Changing a minibinder against a VapC family toxin

The surface this binder covers is a largely helical face of a VapC family toxin from a Cyclobacterium type II toxin-antitoxin system. It mixes aromatic and aliphatic side chains with polar and charged ones, and the 91-residue minibinder meets it mainly with its first two helices.

Target sequence: MKYLIDTHILLWYMVGDNRITQDTQTKIENIDNTVFLSNASLWEIAIKLNIGKLKLKGSLTDLEEYLNQKGFIILEFNFEDLETLQTLPFHHQDPFDRMIVSQAKSKSLEIITNDIQVLKYFG

Starting binder sequence: NVLDKSVMWFQLKLAIKVDMKAILANGQHELISDYLDNVFDAFPAEGPDEEKEKKEYKKLLDEFKKSGGSDKDLEKLLKFFEDLFFKNMNQ

This is the structural model for those sequences.
Amino acid sequence: MKYLIDTHILLWYMVGDNRITQDTQTKIENIDNTVFLSNASLWEIAIKLNIGKLKLKGSLTDLEEYLNQKGFIILEFNFEDLETLQTLPFHHQDPFDRMIVSQAKSKSLEIITNDIQVLKYFG
Amino acid sequence: NVLDKSVMWFQLKLAIKVDMKAILANGQHELISDYLDNVFDAFPAEGPDEEKEKKEYKKLLDEFKKSGGSDKDLEKLLKFFEDLFFKNMNQ
Repeated sequence: MKYLIDTHILLWYMVGDNRITQDTQTKIENIDNTVFLSNASLWEIAIKLNIGKLKLKGSLTDLEEYLNQKGFIILEFNFEDLETLQTLPFHHQDPFDRMIVSQAKSKSLEIITNDIQVLKYFG
Repeated sequence: NVLDKSVMWFQLKLAIKVDMKAILANGQHELISDYLDNVFDAFPAEGPDEEKEKKEYKKLLDEFKKSGGSDKDLEKLLKFFEDLFFKNMNQ
């Protein structure tokens, strides 16, 4: 299975937050699954670090090494994703979430999220 | 640096342009403020400049809406967001 996790799912997984369900943890940790992360999520994290709303041990370079060691695949937002974005209805008006949704749709990935507004894009 | 900030701003700017053009083309002008408020809120101004930046944003948003979503006024908003985006690079 190919999954795309949102920013909150990543952050909760990294610290072992119990808001991660057993089902979600199994999906992330099963070696037969491929788990993707948007570069929009990395940017959202960088902004939150700059404004003091998020604390991480180590640098953004340490985060990149962590993601690589855990086997997460980072997706760069590209022109195919922009083409998909222009077709999306406006279920909500968050640009980062809309970038992530467009990547999931253009690459046929199953999104893992707890945000009901994001889930509206998938039916 | 894990992220190339210039590349990410370029990608975010293109996404904002695509979404704003769609909102205008669909006649969904009621969504303009909510969408752009979410962009502005991604770059919160803290400290002594906070009130000044909020006032400038509101001024630029009002001008964009009054123009019916003109390209000229969108570019002014995008320049304002660009300046906020890169201000955080120098901290």

All structures and outcomes here come from comparing computed models, and none is measured. Each variant is built on the best design so far and judged against it, beginning with the starting binder.

With phenylalanine 43 to methionine, in the binder's second helix, the predicted hold on the target loosens sharply. Phe43 rests against the target's Ile47, which methionine only grazes. A broad, rigid ring seems to fill this space better than a flexible chain, and new contacts along the first helix do not compensate. Phe43 stays.

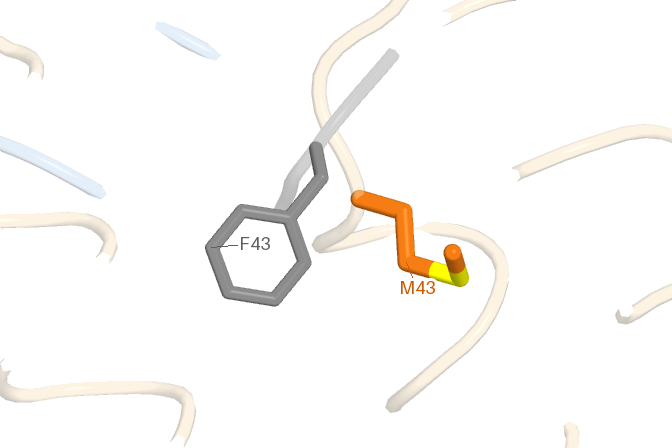
Phenylalanine 43 to methionine, with no target residue near enough to draw; close-ups show old side chains gray, new ones orange and target residues blue. Only one of the repeated predictions is pictured each time, with dashes for its possible hydrogen bonds; the text follows the consensus of the predictions, so the two can differ.

Changing lysine 5 to leucine in the first helix and phenylalanine 85 to tryptophan in the fourth is predicted to make no difference to binding. Position 5 has no lasting contact with the target either way. The larger ring at 85 leaves the target's Trp43 for Ile47, apparently trading one hydrophobic partner for another. Neither change is kept.

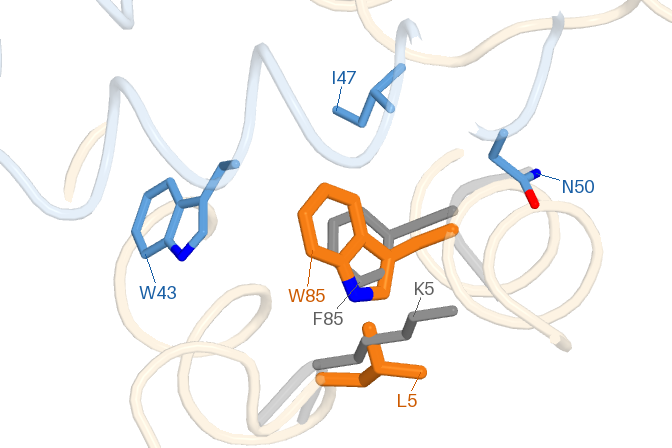
Lysine 5 to leucine and phenylalanine 85 to tryptophan, with the target's Trp43, Ile47 and Asn50.

Carrying valine 2 to arginine and proline 44 to lysine, both in loops, the binder is predicted to bind better than the best design so far. Valine only brushes the target's Glu64, whereas arginine forms salt bridges with Glu64 and Glu76, lies along Leu42 and Ile74, and makes a backbone hydrogen bond to Trp43. Lys44 gives up most of proline's contact with the target's Ile51. The salt bridges are a tempting explanation, but this variant cannot separate the changes. Both are carried forward.

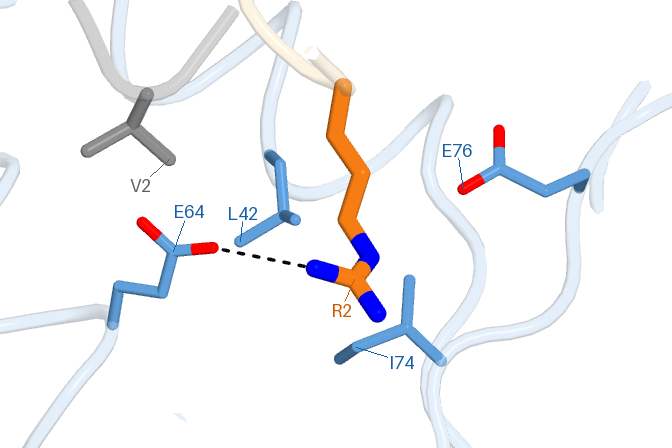
Valine 2 to arginine, with the target's Leu42, Glu64, Ile74 and Glu76.

With arginine 2 to tyrosine, the modelled hold is essentially unchanged. Tyrosine covers the same target residues and hydrogen bonds to Glu64 in place of the salt bridges, which suggests that positive charge is dispensable here. Arg2 stays.

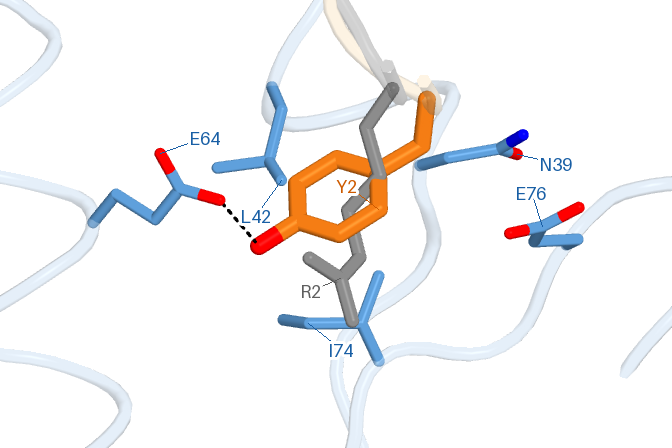
Arginine 2 to tyrosine, with the target's Leu42, Glu64, Ile74 and Glu76.

Changing alanine 22 to histidine in the first helix and leucine 31 to glutamine in the second is expected to impair binding. Both original side chains lean on the target's Phe90. Histidine keeps that contact and hydrogen bonds to the backbone of the target's Gln86 and Leu88, but glutamine draws away from Phe90 and Gln93. The binder's Arg2 also loses a salt bridge. Thinner hydrophobic cover on Phe90 may contribute, and the pair is dropped.

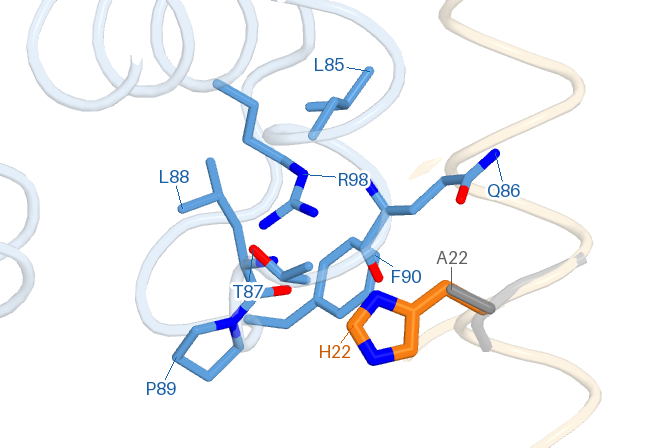
Alanine 22 to histidine, with the target's Gln86, Leu88 and Phe90.

Carrying arginine 2 to glutamine and alanine 15 to lysine, the binder is expected to bind far worse than the best design so far. The model cannot place it reliably, so there are no new contacts to read. Ala15, in the first helix, fits against the target's Met99, where a long, charged side chain could be hard to accommodate, though its effect is not isolated. Both changes are discarded.

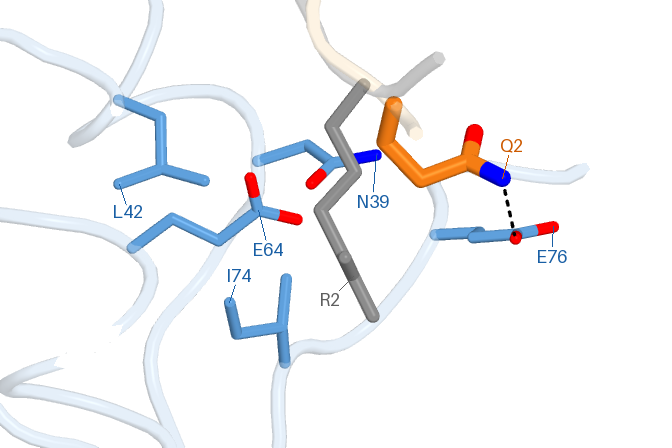
Arginine 2 to glutamine, with the target's Leu42, Glu64, Ile74 and Glu76.

With aspartate 19 to tryptophan, in the first helix, the predicted hold loosens greatly. Asp19 sits between the target's Leu85 and Phe90 and forms a salt bridge with Arg98. The variant has no dependable bound position, plausibly because the bulky ring crowds this space and leaves Arg98 without its partner. Asp19 stays.

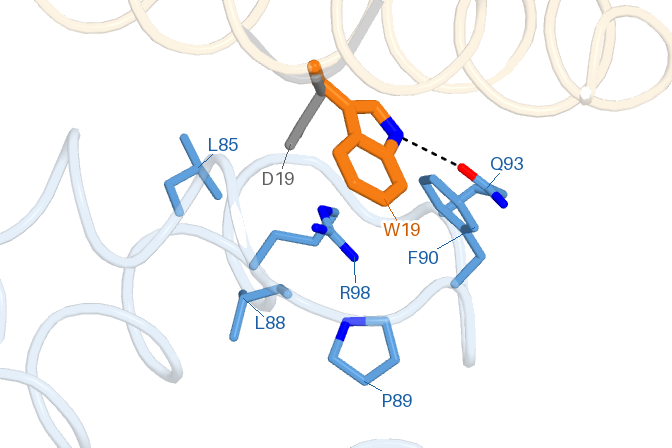
Aspartate 19 to tryptophan, with the target's Leu85, Phe90 and Arg98.

Changing aspartate 34 to threonine and alanine 42 to valine, both in the second helix, is predicted to impair binding. Threonine keeps aspartate's contact with the target's Gln93, and valine presses on Ile47 and Phe96, which alanine only skims. However, the binder's Leu12 loses the target's Trp43 and Met99, and its Tyr35 loses Phe90. Added bulk in one place may unseat other contacts, and neither change is kept.

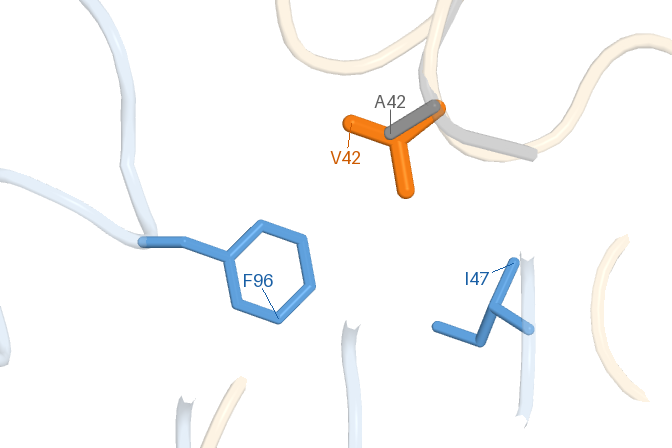
Alanine 42 to valine, with the target's Ile47 and Phe96.

Carrying leucine 3 to tryptophan, in the N-terminal loop, the binder is predicted to bind better than the best design so far. Leucine hardly reaches the target's Leu42 and Leu60. Tryptophan settles against both, adds Ala46 and hydrogen bonds to Glu64. A large ring with a hydrogen bond donor seems well matched to a hydrophobic patch edged by an acid. Trp3 is carried forward.

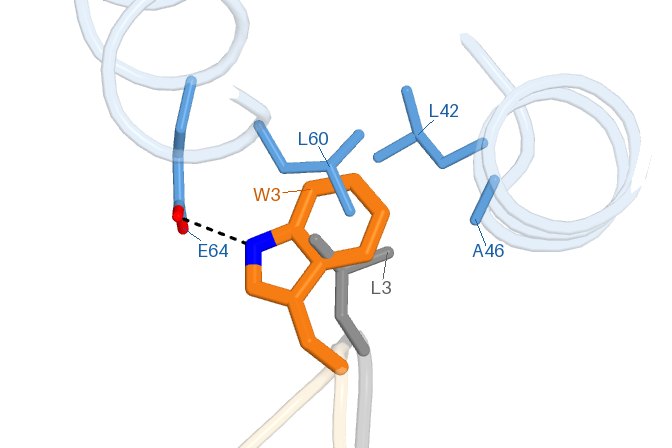
Leucine 3 to tryptophan, with the target's Leu42, Ala46, Leu60 and Glu64.

With aspartate 19 to asparagine and, in the second helix, tyrosine 35 to phenylalanine, the computed hold loosens sharply. The salt bridge to the target's Arg98 becomes a hydrogen bond. Lacking the hydroxyl, the ring at 35 keeps the target's Gln93 and Pro95 but loses Phe90, and the binder's Asn38 no longer bonds to the Gln93 backbone. Either change could be responsible, and both are dropped.

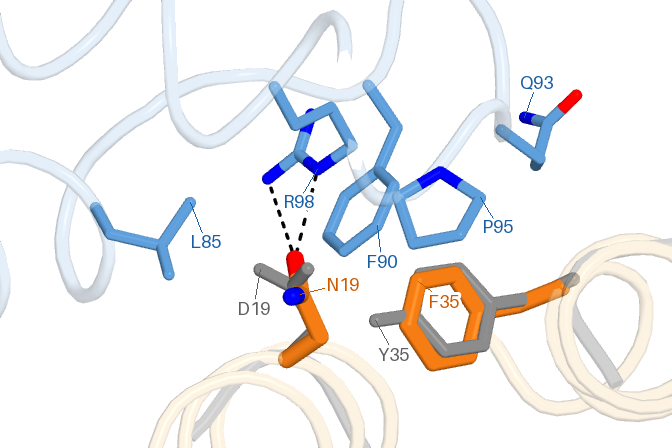
Aspartate 19 to asparagine and tyrosine 35 to phenylalanine, with the target's Phe90, Gln93, Pro95 and Arg98.

Changing aspartate 19 to glutamate and lysine 44 to glutamate is expected to make no difference to binding. The longer acid at 19 preserves the salt bridge with the target's Arg98, though it leaves Phe90. Glu44 makes a backbone hydrogen bond to the target's Lys53, which lysine only brushes. Small gains and losses may balance, and the pair is not adopted.

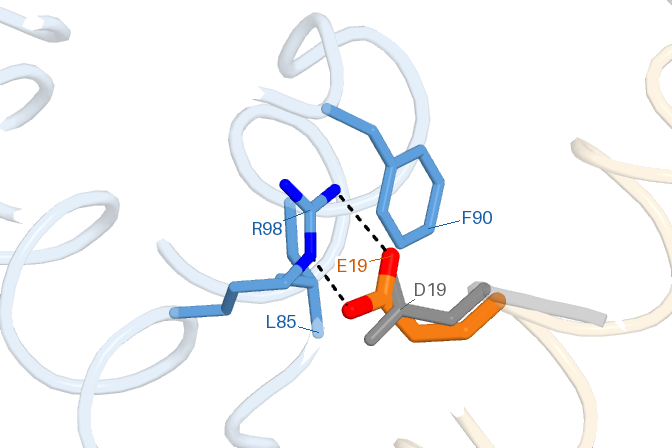
Aspartate 19 to glutamate, with the target's Leu85, Phe90 and Arg98.

Carrying aspartate 19 to asparagine and isoleucine 23 to alanine, both in the first helix, the binder is expected to bind like the best design so far. Asparagine again hydrogen bonds to the target's Arg98, alanine still reaches Phe90, and the binder gains hydrogen bonds to the backbone of Gln86 and Thr87. The salt bridge thus seems replaceable. That casts suspicion on the earlier change at Tyr35, although the new bonds could mask a cost here. Neither change is kept.

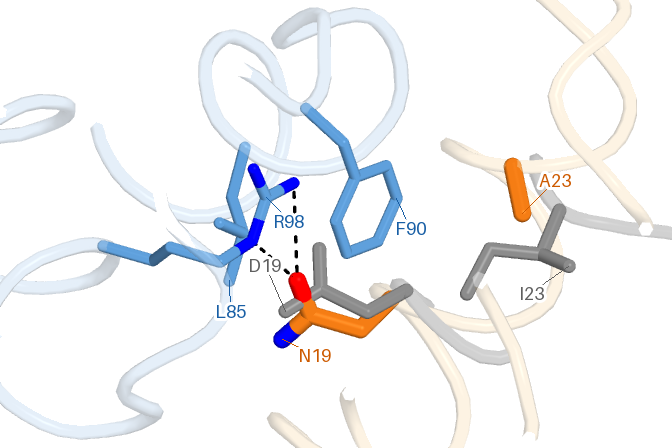
Aspartate 19 to asparagine and isoleucine 23 to alanine, with the target's Leu85, Phe90 and Arg98.

With arginine 2 to glutamine and, in the first helix, leucine 12 to arginine, the predicted hold becomes much looser. Gln2 loses the salt bridges and the backbone bond to the target's Trp43. Arg12 hydrogen bonds to the backbone of the target's Ala40 but occupies leucine's place among Trp43, Phe96 and Met99. Burying a charge in such oily surroundings is usually costly and may explain part of the loss. Both changes are discarded.

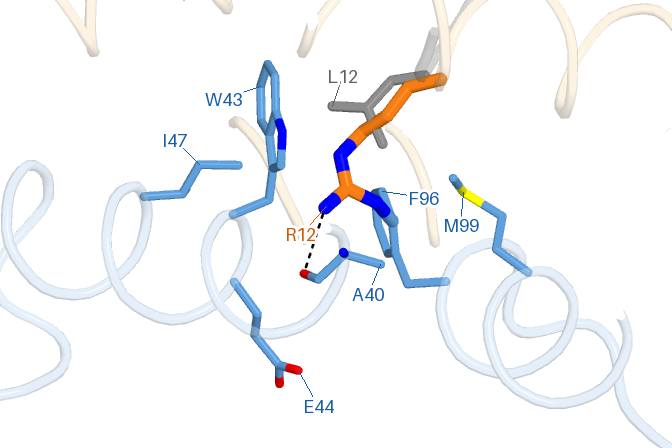
Leucine 12 to arginine, with the target's Ala40, Trp43, Phe96 and Met99.

Changing arginine 2 to glutamine and valine 18 to tyrosine is predicted to impair binding. Gln2 replaces the salt bridges with a hydrogen bond to the target's Glu64. In the first helix, tyrosine keeps valine's contact with the target's Gln86 but shifts from Leu85 to Leu82. The ring may fit less snugly, though the two effects cannot be separated. The pair is dropped.

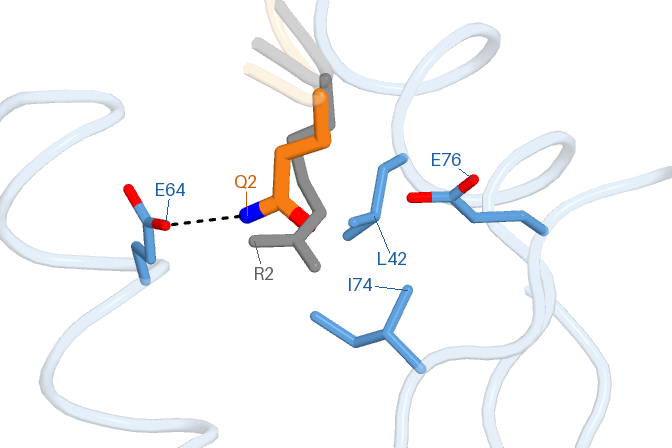
Arginine 2 to glutamine, with the target's Glu64, Ile74 and Glu76.

Carrying glutamine 11 to phenylalanine and tyrosine 35 to methionine, the binder is predicted to bind worse than the best design so far. In the first helix, Phe11 extends glutamine's contact with the target's Trp43 to Phe77, Asn78 and Leu82. Met35, however, loses the target's Pro95, and the binder's Asn38 again loses its bond to the Gln93 backbone. Losses around position 35 may outweigh any gain at 11. Neither change is kept.

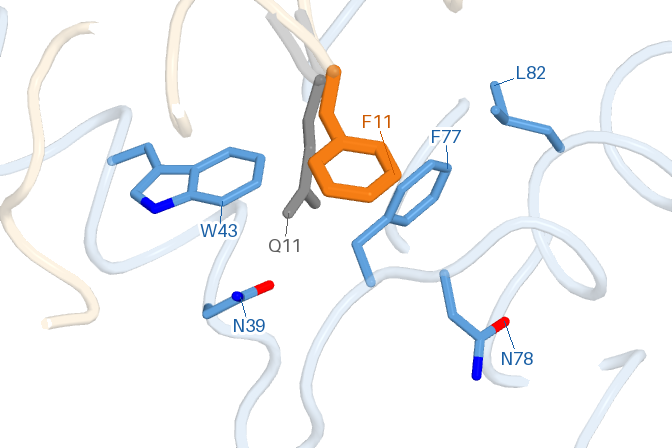
Glutamine 11 to phenylalanine, with the target's Trp43, Phe77, Asn78 and Leu82.

With arginine 2 to valine, the modelled hold is about the same. The salt bridges and the contact with the target's Ile74 vanish, while the backbone hydrogen bond to Trp43 survives. With the binder's Trp3 in place, the arginine side chain appears to add little, perhaps because exposed salt bridges compete with water. Arg2 stays.

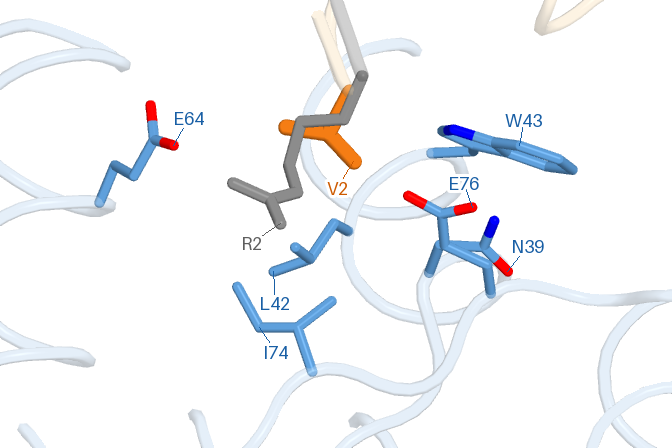
Arginine 2 to valine, with the target's Trp43, Glu64, Ile74 and Glu76.

Changing arginine 2 to valine and glutamine 11 to tryptophan is predicted to improve binding. Val2 keeps its backbone bond and rests against the target's Asn39 and Leu42. Trp11 spreads beyond the target's Trp43 onto Phe77, Asn78 and Phe79, and the binder's Phe10 now meets Phe79 too. Since valine alone makes no predicted difference, the gain likely comes from tryptophan filling out this aromatic cluster. Both changes are carried forward.

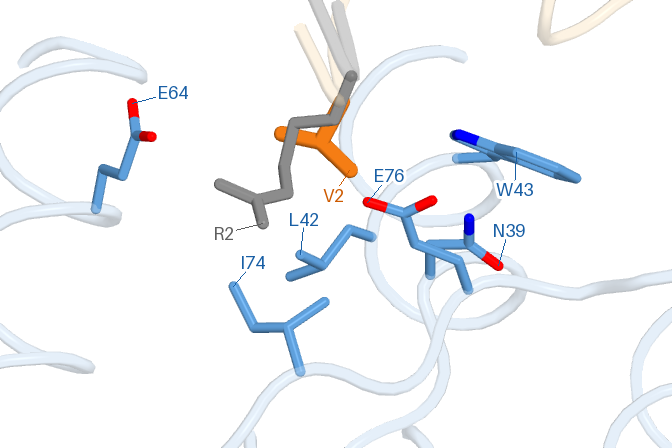
Arginine 2 to valine, with the target's Asn39, Leu42 and Trp43.

Carrying tyrosine 35 to histidine and aspartate 41 to arginine, both in the second helix, the binder is expected to bind far worse than the best design so far. No trustworthy complex emerges to explain why. Histidine may cover the target's Gln93 and Pro95 less well than tyrosine, and arginine brings a like charge near the target's Lys53, to which Asp41 makes a backbone hydrogen bond. Both changes are discarded.

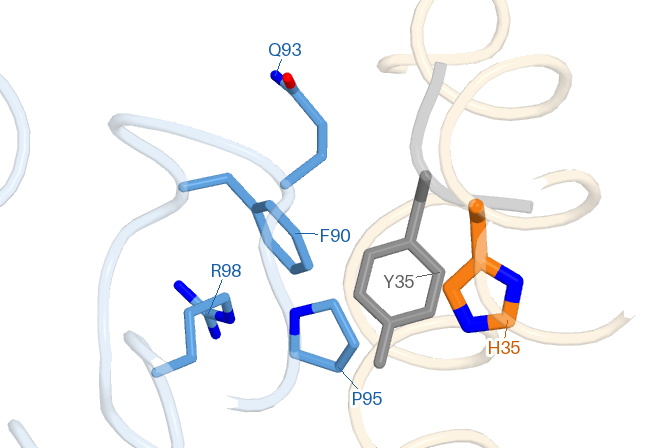
Tyrosine 35 to histidine, with the target's Phe90, Gln93, Pro95 and Arg98.

The best design overall carries leucine 3 to tryptophan, glutamine 11 to tryptophan and proline 44 to lysine, with position 2 back at valine. Its interface is modelled with confidence, and it is predicted to bind far better than the starting binder.

Final binder sequence: NVWDKSVMWFWLKLAIKVDMKAILANGQHELISDYLDNVFDAFKAEGPDEEKEKKEYKKLLDEFKKSGGSDKDLEKLLKFFEDLFFKNMNQ

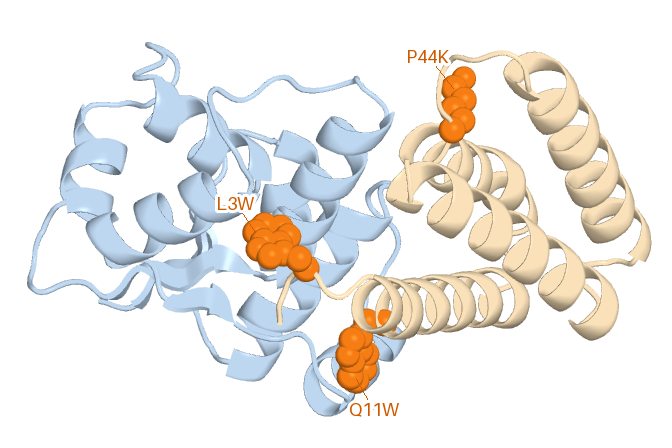
The final complex, with the target pale blue, the binder pale orange and side chains that differ from the start as orange spheres.

For this target, the predictions favor large aromatic side chains on broad hydrophobic patches: Trp3 against the target's Leu42, Ala46 and Leu60, Trp11 against Trp43, Phe77 and Phe79, and Phe43 against Ile47. Binder position 19 appears to need a modest acid or amide that can pair with the target's Arg98. Position 2 accepts varied side chains, and position 44 shows no clear preference.

On less direct evidence, from paired changes, the predictions favor leucine at 12 and 31, small hydrophobic residues at 15, 18 and 42, and Tyr35 over the target's Gln93 and Pro95, since every variant replacing it fares worse. They argue against bulk at 19, methionine at 43 and, more tentatively, positive charge at 12 or 15. They also caution against trusting an added salt bridge or hydrogen bond by itself, because the clearest predicted gains here come with broader hydrophobic contact.